# A minibinder against a type VI secretion system protein

The starting design is a 64-residue minibinder that lays two helices against a largely helical surface of a type VI secretion system domain-containing protein from Gammaproteobacteria. All structures and binding outcomes here are computed predictions, with no experimental measurement behind them.

Target: INQSVLDDMSVWQDEPVSAASGADNDILALEPEALEKADTDGLDAALHWIQTRPGTESTKEKWLLRLLMARVAEQKGKNDLALYLLRELDDAAGSITLTQWIPALLFESKSRRLRLLRMKATRSESEKLRLQPEMDQLLAGLIALDPAS

Starting design: VSDEALALLDEEEKAFIWELADEFLDAIDNGDFYNAEEKEAAFRRFRRAFRRFLRRRRRRRRRR

Here is the predicted structure of the unmutated complex.
């Protein structure tokens, strides 16, 4: 019994510990390395590298990895991909609302999505009209993350 | 709650929120926040600025 538990712990201990500080900072702290990977091997390789990080099993960790992917995609000018990833984050966060989970990070993800939509909306009047409902929904969401009301 | 907030926003109020959100993102991207606590504090500053703006705007919009 002790040996079986120790073997499981040994397997966990043998995997590299990717965290040196707070849990959400550990994943987001990968950003410089991910950007370097994108510069060297291309954005697709960097995103794959992020998606396959070991030790990222929790719903929160997967959410943070997708936020990191969106940051990297935005930094590399792939705004449509960043928007797709940020939309997926909103869907994934639906069960963790108003959120004691990560309020400033949810605020960031919605703010980044809004910024990208506003940039896209300035390119043409037809895009502005098409995107207006999503931008309005994001504005409402940003206000809902403000509990001081 | 979010539906009520959206119902109260006109175009000037929306523009104000856009500007505050951009300011928050610029601070994140520039590395102005050392940790999650500083990010949360900036988030509260954002909320305070928004409440102050709404209070002034509601005074101007009253029609009695």
């Amino acid at each position: 019994i002790n040996q079986s538990v120790l073997d499981d712990m040994s397997v966990w201990q043998d995997e590299p510990v990717s965290a040196a500080s707070g849990a959400d900072n550990d994943i987001l702290a990968l950003e410089p390395e991910a950007l370097e990977k994108a510069d060297t091997d291309g954005l697709d390789a960097a995103l794959h590298w992020i998606q396959t990080r070991p030790g990222t099993e929790s719903t929160k960790e997967k959410w943070l990895l997708r936020l990191l992917m969106a940051r990297v995609a935005e930094q590399k000018g792939k705004n449509d991909l960043a928007l797709y990833l940020l939309r997926e984050l909103d869907d994934a966060a639906g069960s963790i609302t108003l959120t004691q989970w990560i309020p400033a990070l949810l605020f960031e993800s919605k703010s980044r999505r809004l910024r990208l939509l506003r940039m896209k909306a300035t390119r043409s009047e037809s895009e502005k009209l098409r995107l207006q409902p999503e931008m309005d929904q994001l504005l409402a969401g940003l206000i809902a993350l403000d509990p001081a009301s | 709650v979010s539906d009520e907030a959206l119902a109260l926003l006109d175009e000037e109020e929306k523009a104000f929120i856009w500007e505050l959100a951009d300011e928050f993102l610029d601070a994140i991207d520039n590395g102005d926040f050392y940790n999650a606590e500083e990010k949360e504090a900036a988030f509260r500053r954002f909320r305070r600025a928004f409440r102050r703006f709404l209070r002034r705007r509601r005074r101007r919009r009253r029609r009695r």

Binder helix 1 runs from target Leu139 to Phe107, and its aspartates pair with target Arg112, Arg115 and Arg118. Helix 2 reaches target Pro103 and Pro147, while the N-terminal loop lies by target Asp136 and Ile143. Each mutant is made from the running best, initially this design, and every mutation is in the binder.

## Helix 1 and its neighbours

What happens with Leu25→Gly, which removes a helix 1 side chain lying against target Glu108, Ser111, Arg112 and Arg115?

Prediction: The mutant ranks far worse and has no reliable pose. Glycine probably both gives up packing and destabilizes the helix.

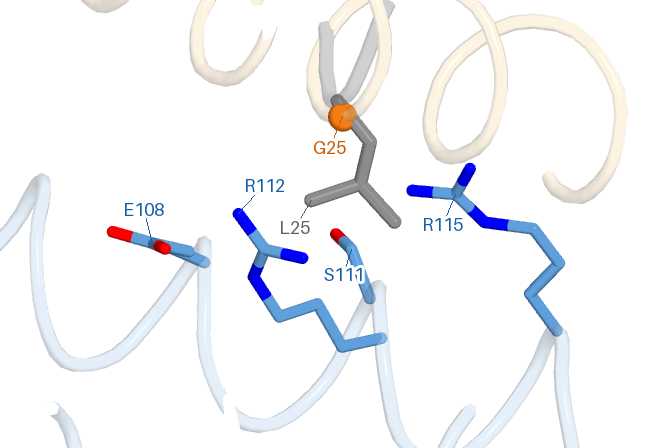
Leu25→Gly, with the old side chain gray, the new residue orange and target Glu108, Ser111, Arg112 and Arg115 blue. Dashes in these pictures mark polar contacts in a single prediction; some don't hold up in repeat predictions, and the text doesn't count them.

Next door, binder Phe24 rests on target Phe107 and Glu108. How does Phe24→Leu fare?

Prediction: It is expected to reduce affinity, and the binder's placement becomes uncertain. Leucine is still hydrophobic, so the ring's size or flat face likely matters.

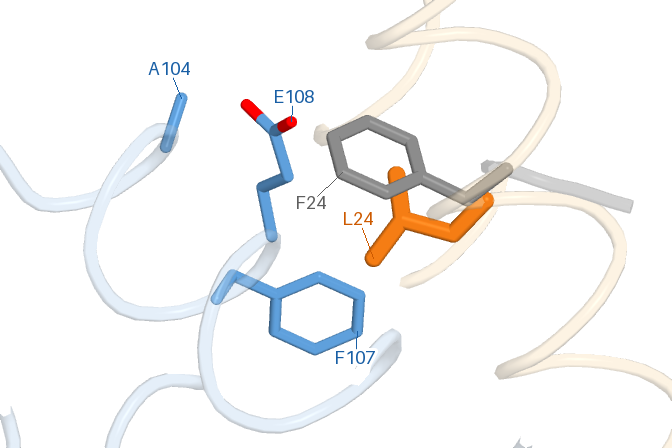
Phe24→Leu, overlaid on the earlier pose beside target Phe107 and Glu108.

Asp29 in helix 1 forms salt bridges with target Arg112 and Arg115, and Glu40 in helix 2 touches target Pro103. What follows from Asp29→Thr/Glu40→Met?

Prediction: The pair ranks worse, without a dependable pose. Lost charge pairing is a plausible cause, but either mutation could be responsible.

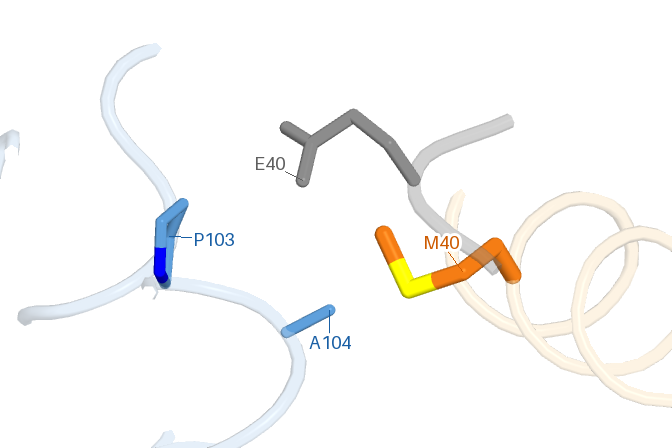
Glu40→Met, overlaid on the earlier pose near target Pro103 and Ala104.

Lys14 in helix 1 pairs with target Asp136 and leans on target Leu139. What of Lys14→Val/Asp29→Gly, which also replaces that arginine-facing aspartate?

Prediction: Affinity is expected to fall, and no clear binding mode emerges. Missing salt bridges or a less stable helix could explain it, though the mutations' shares are unknown.

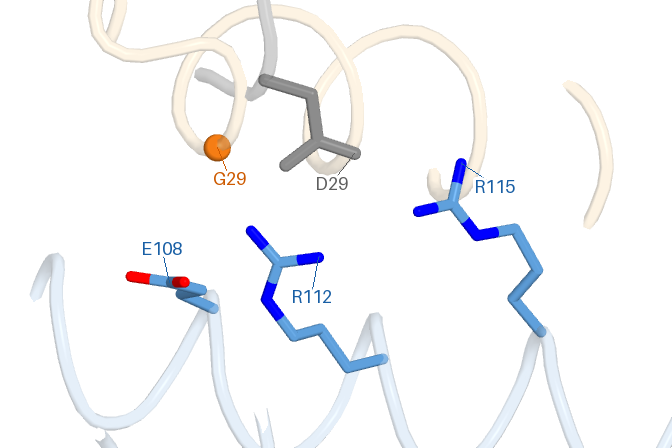
Asp29→Gly, overlaid on the earlier pose near target Glu108, Arg112 and Arg115.

How does Leu25→Ala do, placing a methyl group where leucine meets target Ser111 and its neighbours?

Prediction: It ranks worse than the running best and cannot be placed reliably. Alanine suits helices, so this loss and the larger one with glycine suggest that leucine's bulk matters.

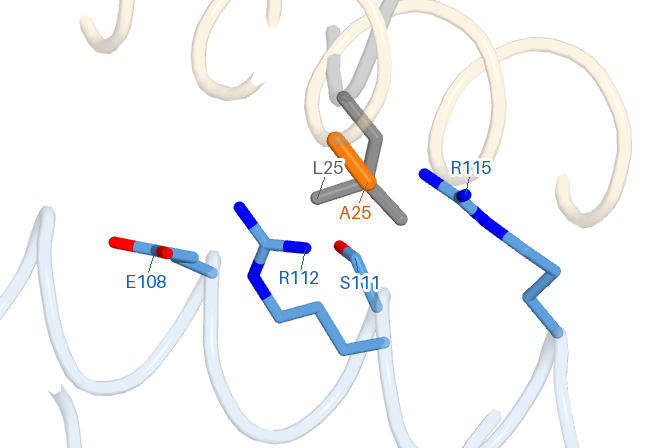
Leu25→Ala among target Glu108, Ser111, Arg112 and Arg115.

The binder's loop residue Ser2 grazes target Ala140, while Phe43 in helix 2 meets target Phe107. What does Ser2→Gly/Phe43→His do?

Prediction: It is expected to reduce affinity, leaving the pose unresolved. A more polar ring may suit target Phe107 poorly, although the glycine could contribute too.

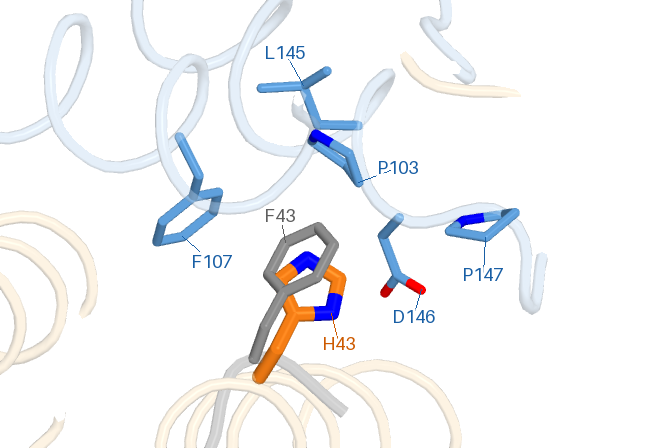
Phe43→His, overlaid on the earlier pose by target Pro103, Phe107 and Pro147.

## The N-terminal loop and helix 2

Binder Leu6 in the loop contacts target Asp136, and Phe50 in helix 2 contacts target Ile143. Where does Leu6→Val/Phe50→Met rank?

Prediction: It ranks better and becomes the running best. Val6 sits on target Leu139 and Ala140, Met50 stays on target Ile143, and binder Leu54 joins it there. The pair may fit this hydrophobic patch more closely, but neither mutation can be credited alone.

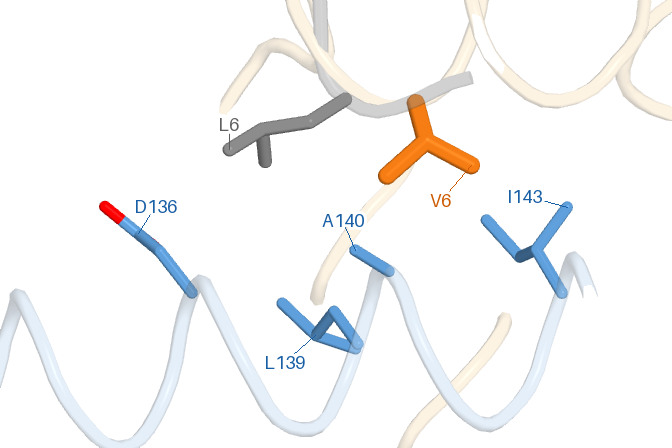
Leu6→Val beside target Asp136, Leu139, Ala140 and Ile143.

Asp3, in the same binder loop, has no lasting contact with the target. What is the effect of Asp3→Ala?

Prediction: It is expected to enhance affinity and is carried forward. Ala3 only brushes target Ala140, but binder Val1, Phe43 and Arg44 gain contacts with target Ile143, Asp146 and Pro147, respectively. Removing a charge may let the loop settle against nonpolar surface.

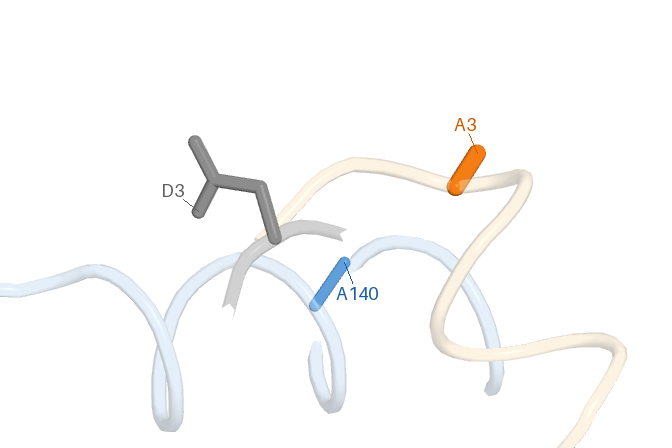
Asp3→Ala near target Ala140, with the old binder overlaid on the new pose.

In helix 2, Ala36 just reaches target Asn25. Binder Arg47 lies along target Leu145, Asp146 and Pro147, hydrogen bonding to the leucine's backbone and pairing with the aspartate. What comes of Ala36→Leu/Arg47→Thr?

Prediction: This mutant ranks better and takes over as the running best. Leu36 nestles against target Asn25, Ile102 and Leu105, and Thr47 against target Phe107 and Asp146. Binder Asp29 gains a salt bridge with target Arg71, and binder Phe33 reaches target Leu28 and Glu31. Binder Lys39 no longer sits near the like-charged Arg71. These gains probably outweigh the arginine's lost bonds, though the two mutations' roles are not separated.

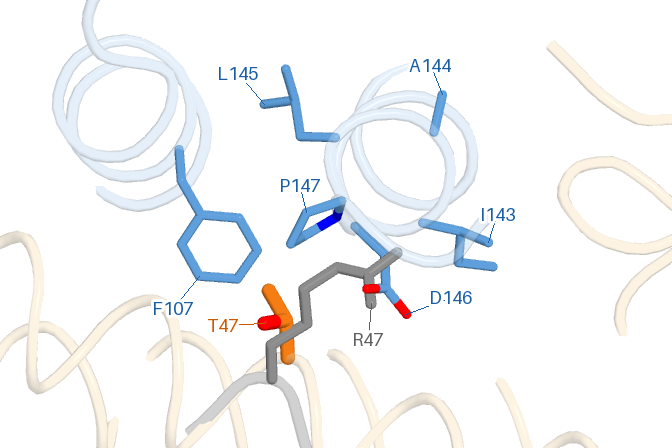
Arg47→Thr beside target Phe107, Leu145, Asp146 and Pro147.

## Aromatic and charged positions across the interface

Trp18 in helix 1 covers target Leu114, Arg118 and Leu139. Binder Phe43 now sits among target Pro103, Ala104, Phe107, Leu145 and Pro147. How does Trp18→Tyr/Phe43→Met compare?

Prediction: It ranks worse. Tyr18 keeps the tryptophan's partners, whereas Met43 loses target Leu145 and Pro147, making position 43 the likelier cause.

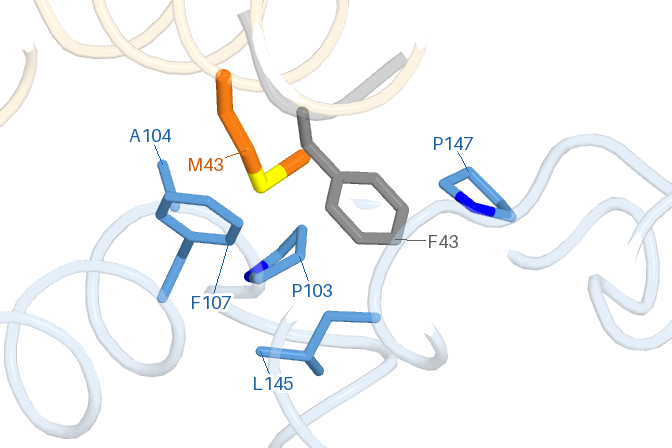
Phe43→Met among target Pro103, Ala104, Phe107, Leu145 and Pro147.

Binder Asn35, in the loop between the helices, makes no consistent target contact. What happens with Asn35→Ser/Phe43→Met, which replaces the same phenylalanine?

Prediction: Reduced affinity is expected. Ser35 finds no regular partner either, and Met43 again misses target Leu145 and Pro147, which points toward the shared mutation.

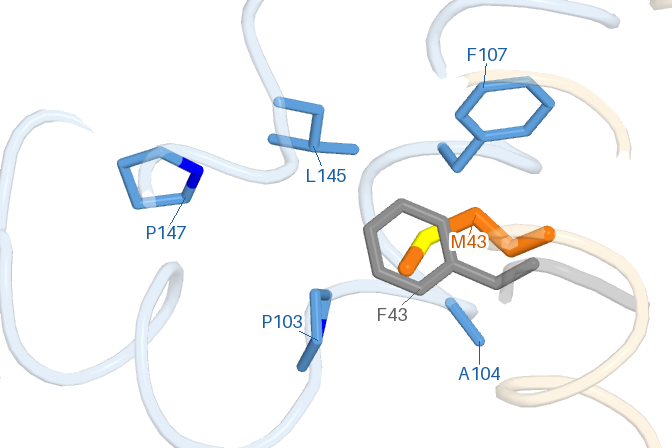
Phe43→Met with target Phe107, Leu145 and Pro147 nearby.

What does Phe43→Met do alone, in that pocket between target Pro103 and Pro147?

Prediction: It also ranks worse, so this mutation suffices for a loss. The same pocket contacts disappear, as does the bridge from binder Asp29 to target Arg71. A flexible methionine apparently cannot span the pocket as the ring does.

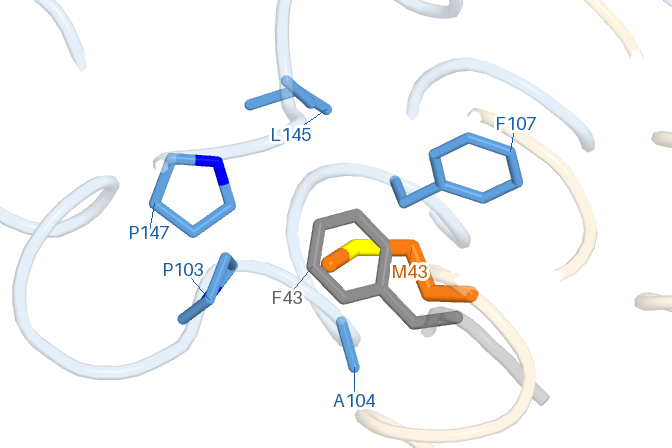
Phe43→Met facing target Pro103, Ala104 and Phe107.

Lys39 in helix 2 touches target Leu105 and pairs with target Glu108, while lying near the like-charged target Arg112. How does Lys39→Val fare?

Prediction: The mutation is expected to reduce affinity. Val39 contacts target Ala104 and Leu105 but cannot form the salt bridge, and binder Asp29 and Phe33 lose contacts too. The lysine's pairing seems worth more than any repulsion costs.

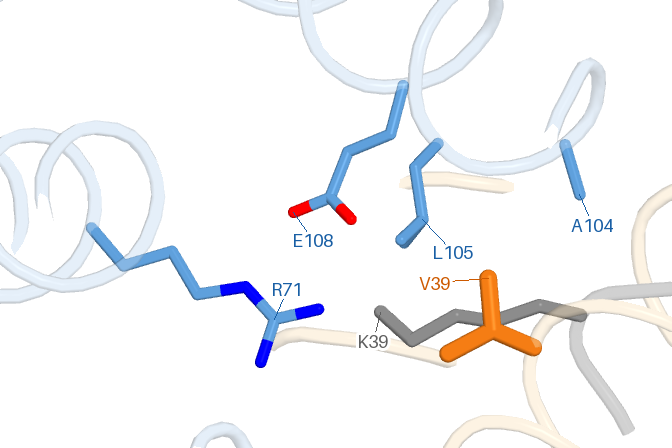
Lys39→Val near target Arg71, Ala104, Leu105 and Glu108.

What about Trp18→Tyr alone, changing the ring over target Leu114, Arg118 and Leu139?

Prediction: It ranks about the same, and the running best keeps tryptophan. Tyrosine reaches the same residues, suggesting that either ring serves and that methionine drove the loss in Trp18→Tyr/Phe43→Met.

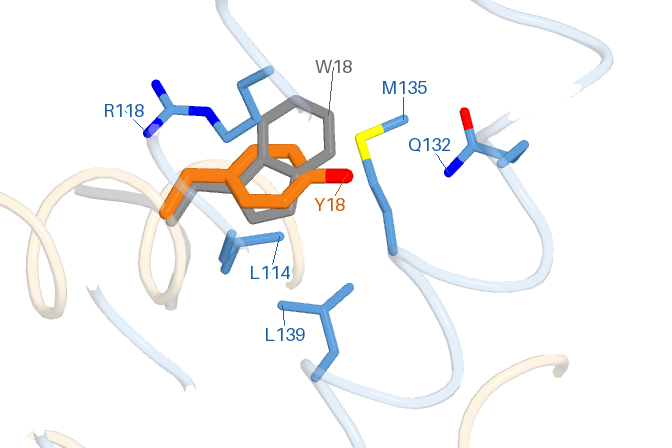
Trp18→Tyr against target Leu114, Arg118 and Leu139.

Binder Asp29 now bridges target Arg71 and Arg112, while binder Lys39 pairs with target Glu108. Where does Asp29→Gly/Lys39→Leu rank?

Prediction: It ranks far worse. Gly29 scarcely reaches target Arg112, Leu39 rests on target Ala104 and Leu105, and binder Phe33 loses target Leu28, Glu31 and Leu67. Removing salt bridges at both positions probably compounds the damage, and glycine may also loosen the helix.

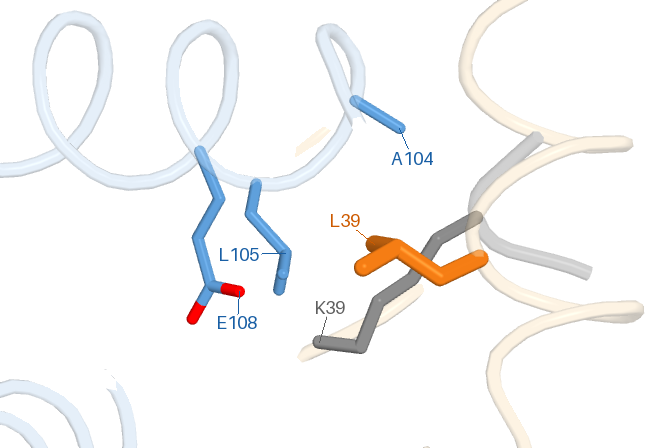
Lys39→Leu beside target Ala104, Leu105 and Glu108.

Binder Phe24 lies against target Phe107, Glu108 and Ser111, and Tyr34 in the connecting loop against target Leu28 and Ala29. What results from Phe24→Leu/Tyr34→Gln?

Prediction: A large reduction in affinity is expected. The binder shifts, Leu24 retains only target Phe107, and Gln34 has no stable partner. Leucine alone ranks worse in the starting design, so it likely contributes here, while the glutamine's share is unknown.

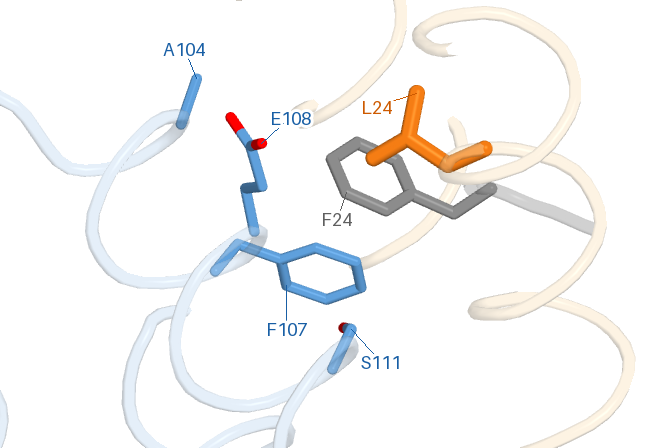
Phe24→Leu near target Ala104, Phe107, Glu108 and Ser111.

## The whole interface

The overall best carries Asp3→Ala/Leu6→Val/Ala36→Leu/Arg47→Thr/Phe50→Met. It ranks far better than the start, and its interface is predicted with confidence.

Final design: VSAEAVALLDEEEKAFIWELADEFLDAIDNGDFYNLEEKEAAFRRFTRAMRRFLRRRRRRRRRR

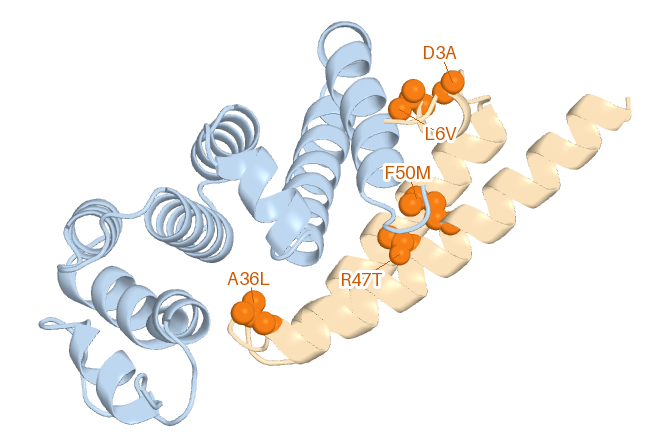
The final complex, with the target pale blue, the binder pale orange and the side chains that differ from the start as orange spheres.

The predictions favor a hydrophobic centre, with binder Phe24 and Phe43 around target Phe107 and a bulky Leu25 beside target Ser111. Binder position 18 accepts tryptophan or tyrosine. Around this centre they favor complementary charges: binder Asp29 facing target Arg71 and Arg112, and binder Lys39 facing target Glu108. Binder Lys14, Asp22, Asp26 and Arg51 also form modelled salt bridges, though none is tested alone.

At the edges, the predictions favor alanine over aspartate at binder position 3, Val6 together with Met50 on the patch around target Ala140 and Ile143, and Leu36 together with Thr47 along helix 2. They argue against shrinking binder Leu25, replacing either central phenylalanine with a nonaromatic side chain, or trading the charges at positions 29 and 39 for neutral residues.